# Redesigning a minibinder for a transposase helix-turn-helix protein

The target is the Transposase Helix-turn-helix domain-containing protein from Acanthomorphata, possibly just one domain of it.

Target sequence: MVLDSQSRRHKPSVWAFNRVSEWWNIVVPGFTNAQWVQNFRMSEETLDFLCNKLRPVMERQDTSFHECVTLKKRVAIALWKLATGSEYRSSGHLFGVSATTVCWCVQEFCAAAETVLVPE

Starting binder: NKVMDEVSKEFAKLFKNPPDDEEKLKKAIKKIFEKYGQKEAYKKLEKALEKNKELNLIMIIILGFAFLVRALLKSQ

Predicted starting complex, target first:
């Protein structure tokens, strides 16, 4: 009896843990201020200030997307895209969301920033 | 979409190597707006910056990105 071992799936191995959500949920909360600036071009305090300014506009836009994403995470996704120029798919992989969700987050952030920082 | 990725890359260069004063930064942003046919949207950004003079250079880059993305989405 002979089996073709070439037919094994790609599994083995896997280094297999996809670490995408670990980055946002575990690694980023441990960032120093220097790491915040390196990754997002601003301190966590500055990002939190920005989130608070955007909250009145962005909080009501909890959406029909099937993924519940906090306001701070939505802002961070948009800022990551801006700060690095990363592709939608790569950004989604890093944050553990779909590429469509990344696109929506960028558009939401841009609309909110224009609304908050211009009309008044 | 492909245009928004290109715009993101343009602004990421500004984040990586920002000009050392506000007027140089504004000129760089204006050139990006002109590249994408958005001279009128730049005028709106310029007025917004006049009303928000406390913004540092990082926030100016963020606003430039936001205004251009919004203008491109509206001009479909």
């Amino acid at each position: 009896m002979v089996l073709d071992s070439q037919s094994r799936r790609h599994k083995p191995s896997v280094w297999a843990f996809n670490r995408v959500s670990e980055w946002w949920n575990i690694v980023v909360p441990g960032f120093t201020n220097a790491q915040w600036v390196q990754n997002f071009r601003m301190s966590e305090e500055t990002l939190d200030f920005l989130c608070n300014k955007l909250r009145p506009v962005m909080e009501r836009q909890d959406t029909s997307f099937h993924e519940c994403v906090t306001l701070k995470k939505r802002v961070a996704i948009a800022l990551w895209k801006l700060a690095t120029g990363s592709e939608y798919r790569s950004s989604g992989h890093l944050f553990g969301v779909s590429a469509t969700t990344v696109c929506w987050c960028v558009q939401e952030f841009c609309a909110a920033a224009e609304t908050v920082l211009v009309p008044e | 979409n492909k245009v928004m990725d290109e715009v993101s890359k343009e602004f990421a260069k500004l984040f990586k190597n920002p000009p050392d004063d506000e007027e140089k930064l504004k000129k760089a942003i204006k050139k990006i707006f002109e590249k994408y046919g958005q001279k009128e949207a730049y005028k709106k950004l310029e007025k917004a910056l006049e009303k928000n003079k406390e913004l540092n250079l990082i926030m100016i880059i963020i606003l430039g990105f936001a205004f251009l993305v919004r203008a491109l989405l509206k001009s479909q």

Every structure and binding outcome here is computed, and none has been measured.

Round 1. Q: The binder's Ala66, on helix 4, rests against target Cys110. Is Ala66→Val a predicted downgrade from the starting design? A: No, it is essentially a lateral move and is not kept. Valine also reaches target Phe109, Ala113 and Glu114, but binder Phe67 loses its contact with Glu114, which may cancel the gain.

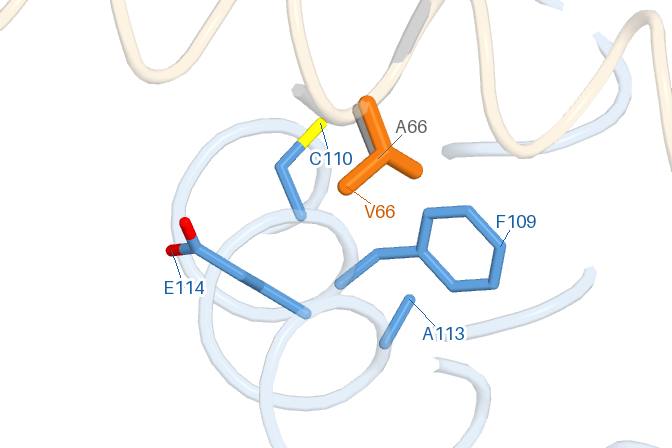
Ala66→Val beside target Phe109, Cys110, Ala113 and Glu114, with the old side chain gray, the new one orange and the target blue. Throughout, dashed lines are the polar contacts of just the one model drawn; the text goes by what most predictions agree on, which may be fewer bonds.

Round 2. Q: Ala48, on helix 3, touches target Val118, and Ala66 touches target Cys110. Do Ala48→Met and Ala66→Asp improve or worsen predicted binding? A: They worsen it greatly, and the binder cannot be placed reliably. Burying aspartate's charge is a plausible cause, though methionine may contribute.

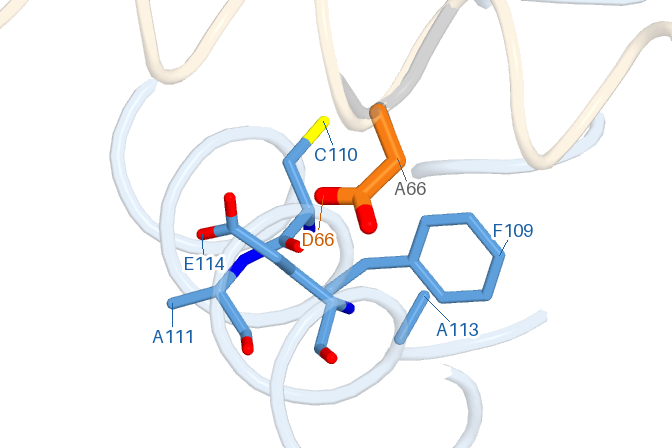
Ala66→Asp laid onto the earlier design's pose, near target Phe109, Cys110 and Glu114.

Round 3. Q: Phe15, on helix 1, meets target Arg41, Leu82 and Ala83. Loop residue Asn52 grazes target Leu117, and Phe65, on helix 4, meets target Leu82, Val106 and Cys110. Are Phe15→Trp, Asn52→Asp and Phe65→Trp likely to hurt the interaction? A: No, it probably stays the same. Trp15 adds target Met42, and Trp65 adds target Ala78, Lys81 and Phe109, while Asp52 makes no lasting contact. Gains and costs may offset each other, and none of these substitutions is kept.

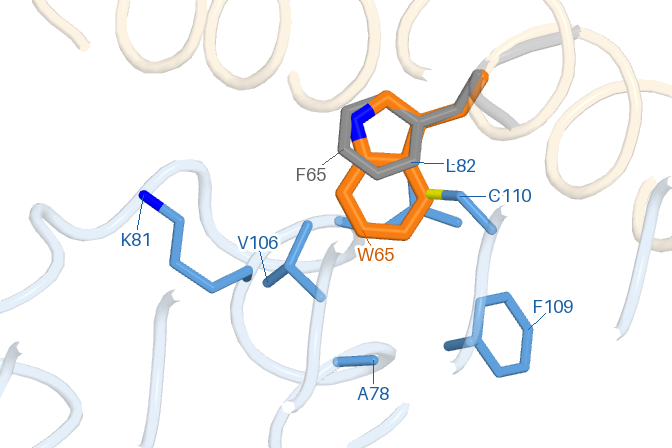
Phe65→Trp among target Ala78, Lys81, Leu82, Val106, Phe109 and Cys110.

Round 4. Q: Ser8, on helix 1, brushes target Lys81, Leu82 and Gly85. Arg70, on helix 4, lies against target Cys110 and Ala111 and forms a salt bridge with Glu114. Are Ser8→Ile and Arg70→Phe a predicted downgrade? A: Yes, a large one, with no dependable model of the complex. Phenylalanine cannot pair with glutamate's charge, and isoleucine may crowd serine's spot. Either could be responsible.

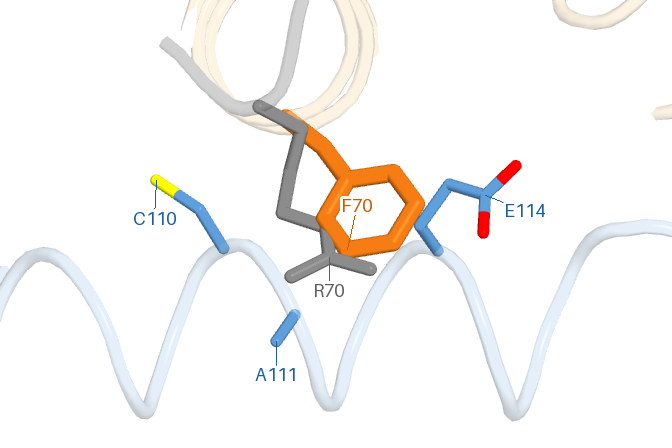
Arg70→Phe with target Cys110, Ala111 and Glu114.

Round 5. Q: Lys51, on helix 3, has no stable target contact, while Ala66 sits on target Cys110. Do Lys51→Ile and Ala66→Ile help or harm modelled binding? A: They harm it badly, leaving the binder's placement uncertain. Position 66 may fit valine but nothing longer, although losing the lysine could also matter.

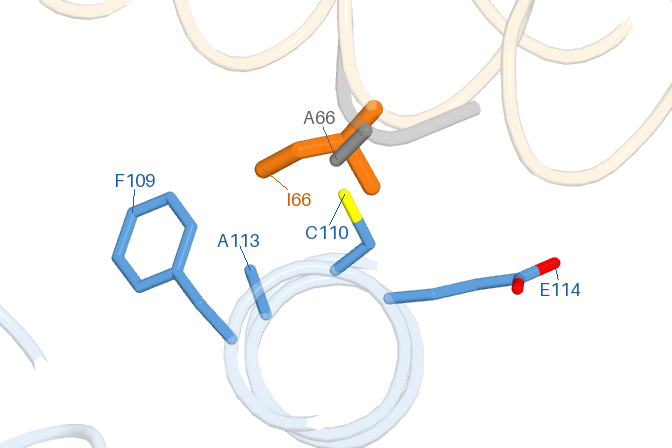
Ala66→Ile near target Phe109, Cys110, Ala113 and Glu114.

Round 6. Q: On helix 1, Met4 touches target Tyr88 and Phe15 touches target Arg41, Leu82 and Ala83. On helix 4, Leu63 touches target Leu117. Are Met4→Lys, Phe15→Tyr and Leu63→Asn likely to hurt? A: Yes, the prediction is far worse and yields no trustworthy arrangement. Making all these nonpolar contacts more polar at once may be too much, but no single substitution can be blamed.

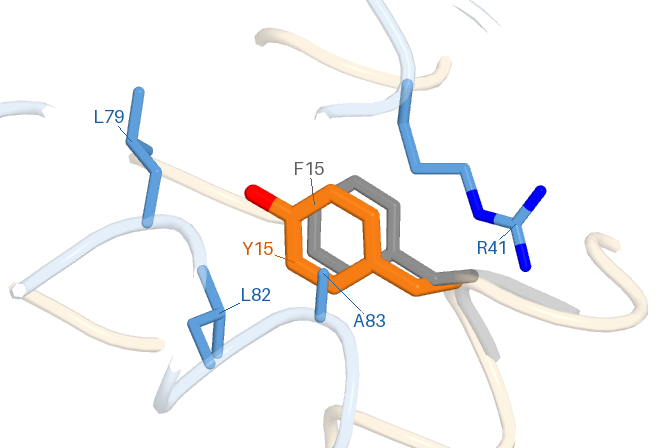
Phe15→Tyr with target Arg41, Leu79, Leu82 and Ala83.

Round 7. Q: Phe11, on helix 1, leans on target Leu82, and Arg70 pairs with target Glu114. Should Phe11→Tyr with Arg70→Leu count as a predicted downgrade? A: Yes. The binder shifts, Tyr11 comes away from the target, and Leu70 touches Cys110 and Glu114 without a salt bridge. New charge pairs form, including binder Lys44 with Glu114, but binder Phe15 and Ile62 let go of Leu82. The lost nonpolar packing probably outweighs the gains.

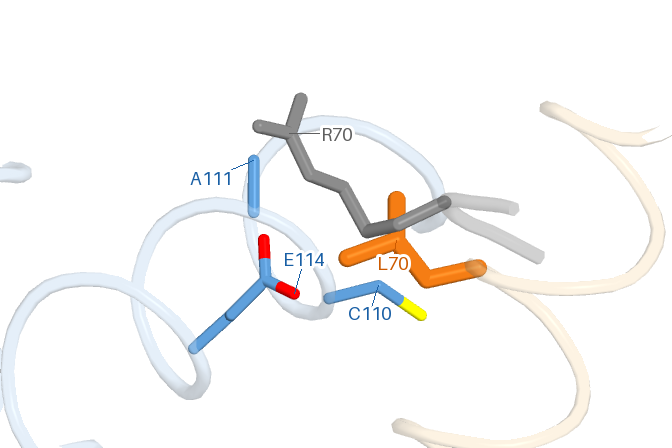
Arg70→Leu beside target Cys110, Ala111 and Glu114.

Round 8. Q: Ala48 rests on target Val118. Does Ala48→Leu improve or worsen predicted binding? A: Neither; it looks neutral and is not adopted. Leucine meets the same valine, and binder Ser8 settles against target Lys81. The larger side chain seems to fit without finding a new partner.

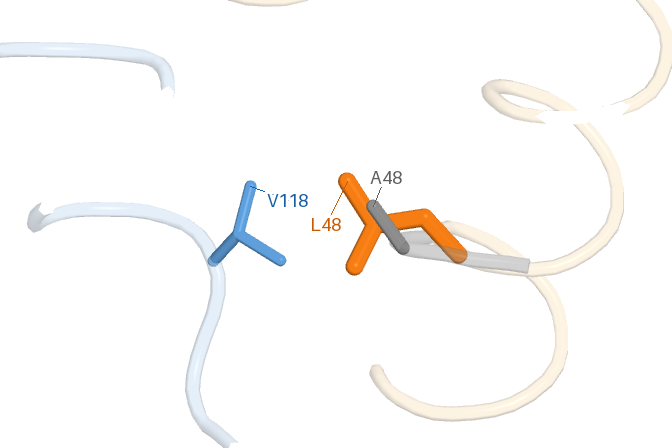
Ala48→Leu against target Val118.

Round 9. Q: Along helix 4, Phe65 covers target Leu82, Val106 and Cys110, Arg70 pairs with target Glu114, and Leu73 touches target Gln107. Are Phe65→Tyr, Arg70→Ser and Leu73→Asp likely to hurt? A: Yes, severely, according to the prediction. Tyr65 keeps its neighbours, but Ser70 offers only a hydrogen bond to Glu114, and Asp73 disengages. Losing the salt bridge and nearby packing together is a likely explanation.

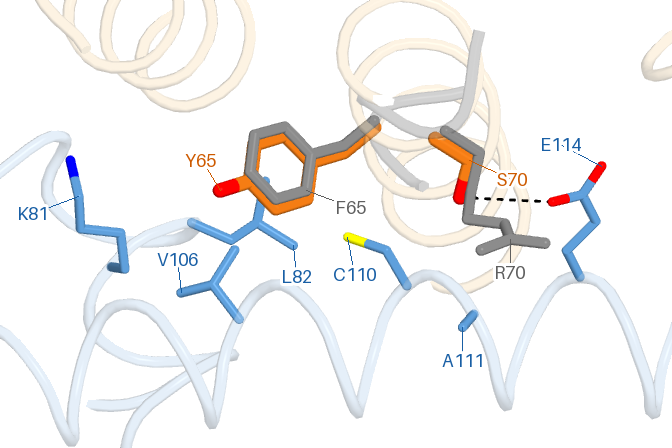
Phe65→Tyr and Arg70→Ser with target Leu82, Val106, Cys110 and Glu114.

Round 10. Q: Glu22, on helix 2, has no persistent contact with the target. Is Glu22→Lys a predicted downgrade? A: No, it is an upgrade and becomes the running best. Lys22 makes no persistent contact either, so the interface does not explain the gain. The charge reversal might act through the binder's own fold or long-range electrostatics.

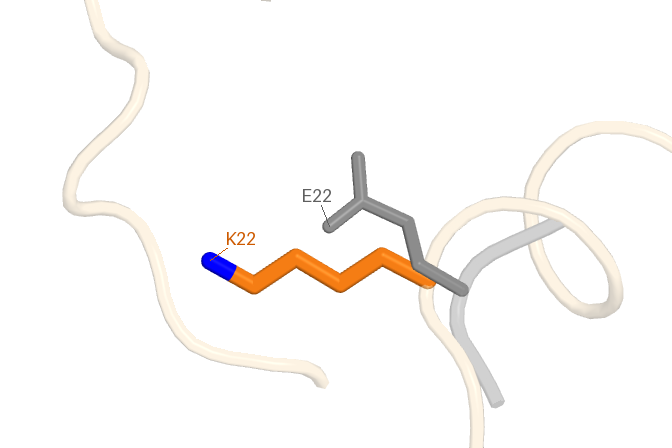
Glu22→Lys, with no target residue close enough to draw.

Round 11. Q: Ile62, on helix 4, nestles among target Leu79, Leu82 and Phe109. Does Ile62→Val improve or worsen predicted binding? A: It worsens it sharply. Valine keeps the same partners, while binder Asp5 slips off target Tyr88. Those contacts hardly explain so large a drop, but valine, a carbon smaller, may underfill this hydrophobic pocket.

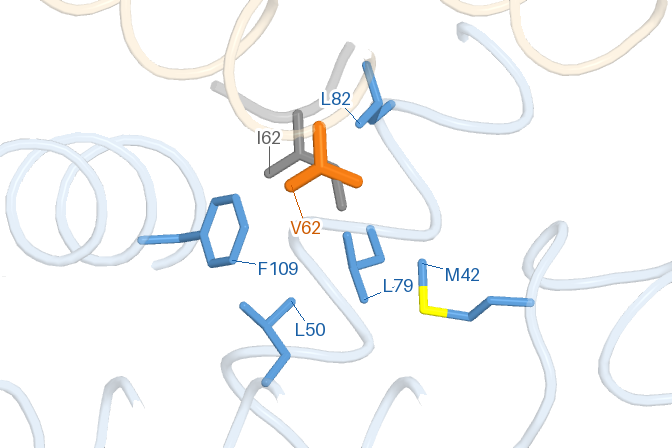
Ile62→Val among target Met42, Leu50, Leu79, Leu82 and Phe109.

Round 12. Q: Phe15 lies against target Arg41, Leu82 and Ala83. Is Phe15→Trp alone likely to hurt? A: Yes, it likely does. Tryptophan adds target Met42 and a backbone hydrogen bond with Arg41, so lost contacts are not the explanation. Its bulk may carry a cost that the accompanying substitutions masked in round 3.

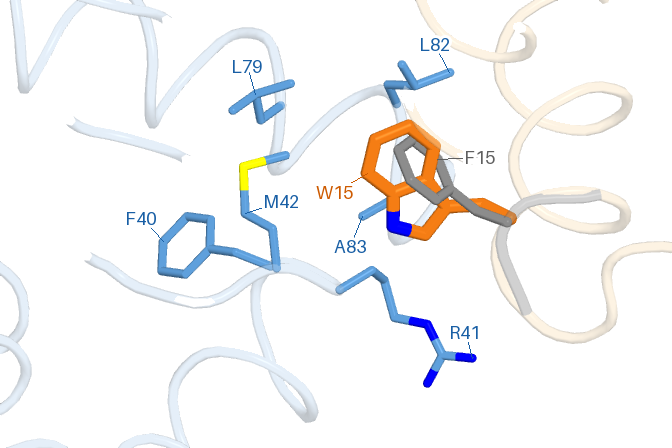
Phe15→Trp with target Arg41, Met42, Leu82 and Ala83.

Round 13. Q: Ala12, on helix 1, touches target Thr84, and Phe67, on helix 4, touches target Glu114 and Val118. Are Ala12→Ser and Phe67→Leu a predicted downgrade from the running best? A: No, an upgrade, and both carry forward. Each keeps its partners, while binder Lys16 and Asn52 gain hydrogen bonds to the backbones of target Thr84 and Leu117, respectively. The binder may seat more snugly, though the credit cannot be divided.

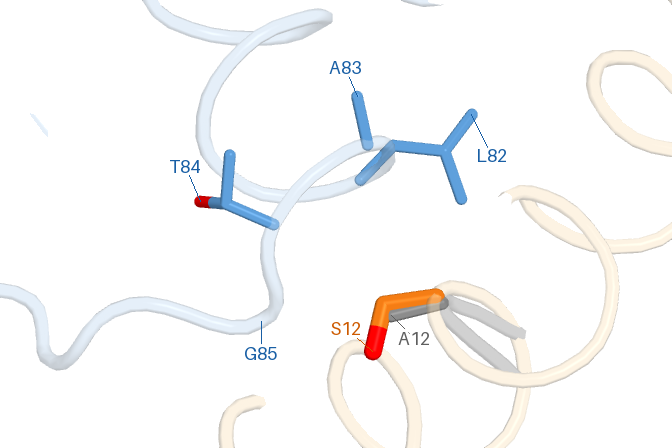
Ala12→Ser beside target Leu82, Ala83, Thr84 and Gly85.

Round 14. Q: Phe15 now meets target Arg41, Met42, Leu82 and Ala83. Lys44, on helix 3, touches target Val118 and forms a salt bridge with Glu114. Do Phe15→Tyr and Lys44→Arg improve or worsen modelled binding? A: Neither, so the running best stands. Tyr15 hydrogen-bonds to the backbone of target Phe40, and Arg44 keeps the salt bridge but loses its packing. Binder Asp5 and Ser12 also lose packing, suggesting an even trade.

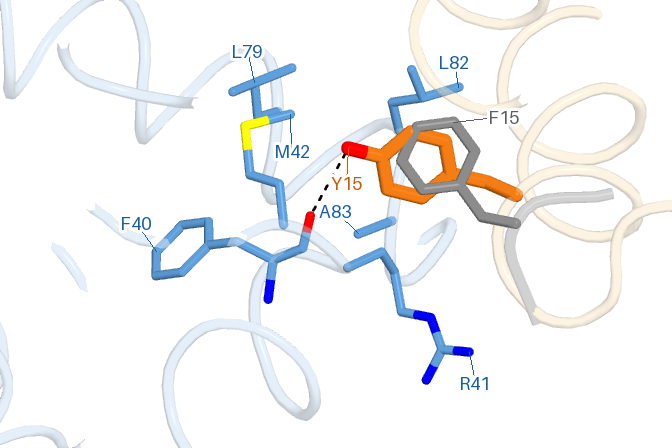
Phe15→Tyr with target Phe40, Arg41, Leu82 and Ala83.

Round 15. Q: Phe11 touches target Leu82, Lys16 on helix 1 bonds to target Thr84, and Ile62 meets target Leu79, Leu82 and Phe109. Are Phe11→Met, Lys16→Leu and Ile62→Leu likely to hurt? A: Yes, the predicted loss is large. Met11 falls out of contact, Leu16 merely skims target Arg41, and Leu62 no longer reaches Phe109. All remain or become hydrophobic, so shape and the lost hydrogen bond probably matter more than greasiness.

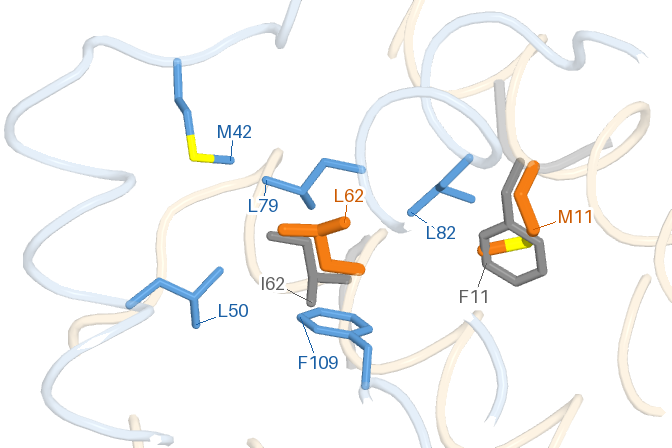
Ile62→Leu and Phe11→Met with target Leu79, Leu82 and Phe109.

Round 16. Q: Ser12 sits against target Thr84, and Ala48 against target Val118. Are Ser12→Lys and Ala48→Ile a predicted downgrade? A: Yes, a steep one, and no convincing complex emerges. Lysine may be too long for a spot that suits alanine and serine. Isoleucine, which branches closer to the backbone than the tolerated leucine, could also contribute.

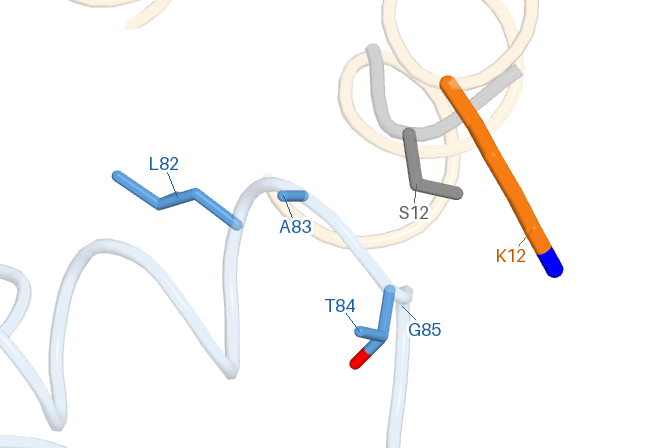
Ser12→Lys near target Leu82, Ala83, Thr84 and Gly85.

Round 17. Q: Phe15 lies on target Arg41, Met42, Leu82 and Ala83, Asn52 bonds to the backbone of target Leu117, and Leu73 touches target Gln107. Do Phe15→Gln, Asn52→Gln and Leu73→Val improve or worsen predicted binding? A: They improve it, and all join the running best. Gln15 hydrogen-bonds to Arg41's backbone, Gln52 keeps its bond and adds target Pro119, and Val73 stays on Gln107. Binder Ser12 gains a bond to Ala83's backbone, while binder Lys16 leaves target Thr84 and Ile62 leaves Leu82. Polar side chains may suit these backbone sites, though no substitution was tested alone.

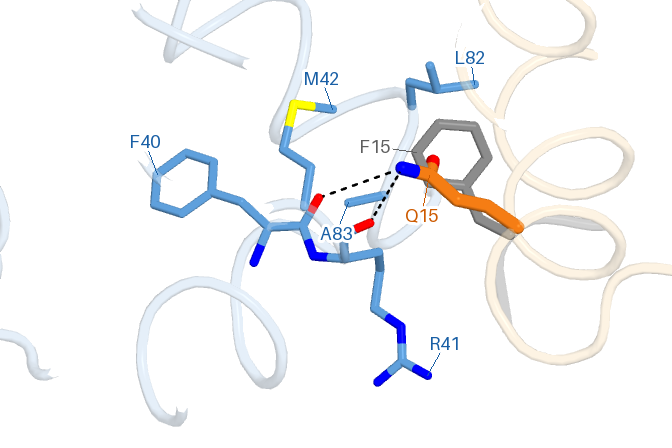
Phe15→Gln with target Arg41, Leu82 and Ala83.

Round 18. Q: Asp5, on helix 1, forms a salt bridge with target Lys81 and touches Glu87 and Tyr88. Phe65 covers target Leu82, Val106 and Cys110. Are Asp5→Tyr and Phe65→Leu likely to hurt? A: Yes, the prediction falls a long way. Tyr5 only brushes target Gly85, and Leu65 retains just Leu82. The binder moves, picking up contacts elsewhere but loosening helix 1, probably because a charge pair and a broad ring vanish together.

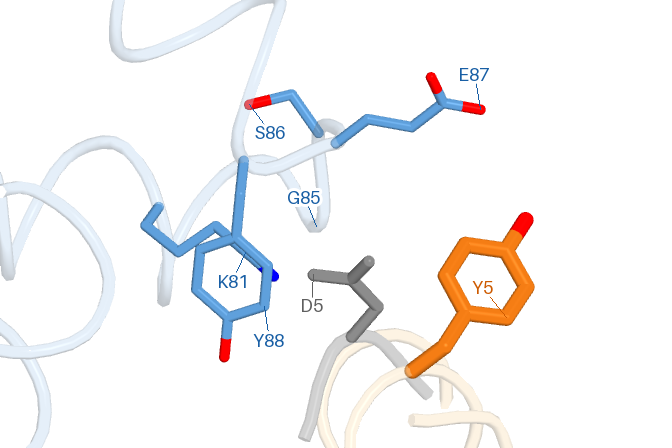
Asp5→Tyr near target Lys81, Gly85, Glu87 and Tyr88.

Round 19. Q: Asn1, at the binder's tip, grazes target Tyr88, and Leu63 rests on target Leu117. Are Asn1→His and Leu63→Thr a predicted downgrade? A: No, a sideways step that is not kept. His1 packs against target Tyr88 and Cys103, while Thr63 makes only glancing contact and binder Ser12 loses its hydrogen bond. The gain at the tip may balance those losses.

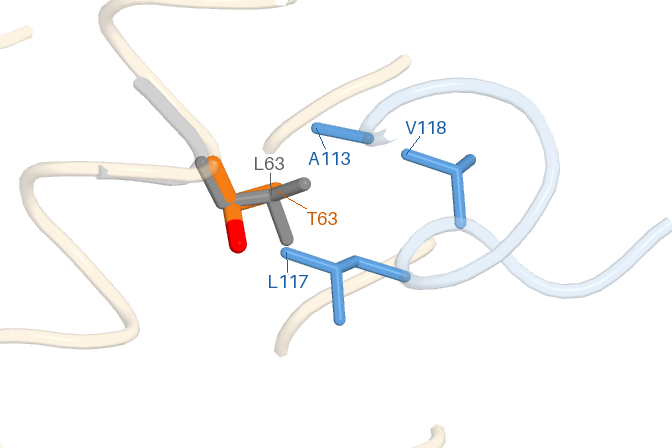
Leu63→Thr near target Ala113, Leu117 and Val118.

The best design overall comes from round 17 and carries Ala12→Ser, Phe15→Gln, Glu22→Lys, Asn52→Gln, Phe67→Leu and Leu73→Val. It is predicted to bind far better than the starting design, with a confidently modelled interface.

Final binder: NKVMDEVSKEFSKLQKNPPDDKEKLKKAIKKIFEKYGQKEAYKKLEKALEKQKELNLIMIIILGFALLVRALVKSQ

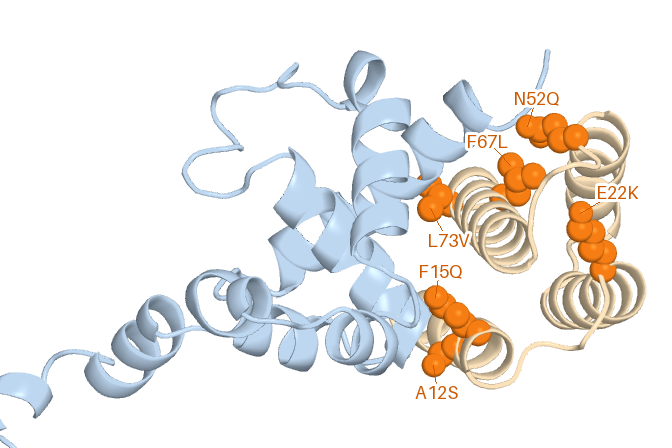
The final complex, with the target pale blue, the binder pale orange and side chains that differ from the start as orange spheres.

So what does this target want? The predictions favor a closely fitted hydrophobic face on binder helix 4. That means isoleucine at 62 against target Leu79 and Phe109, an aromatic ring at 65 over target Leu82, Val106 and Cys110, and a small nonpolar residue at 66. Binder Phe11 adds cover on Leu82, and Ala48, Leu63 and Leu67 meet target Leu117 and Val118.

Around that core, the predictions favor complementary charges: binder Asp5 for target Lys81, and binder Arg70, joined by Lys44 and Lys74, for target Glu114. They also favor serine at 12 and glutamine at 15 and 52, which hydrogen-bond to the target's backbone, along with lysine at 22, away from the interface.

The clearest things to avoid are valine at 62 and tryptophan at 15, each predicted to do harm on its own. Replacing binder Asp5, Phe11 or Arg70, or putting aspartate or isoleucine at 66 or lysine at 12, also looks risky, though those substitutions were only tried alongside others.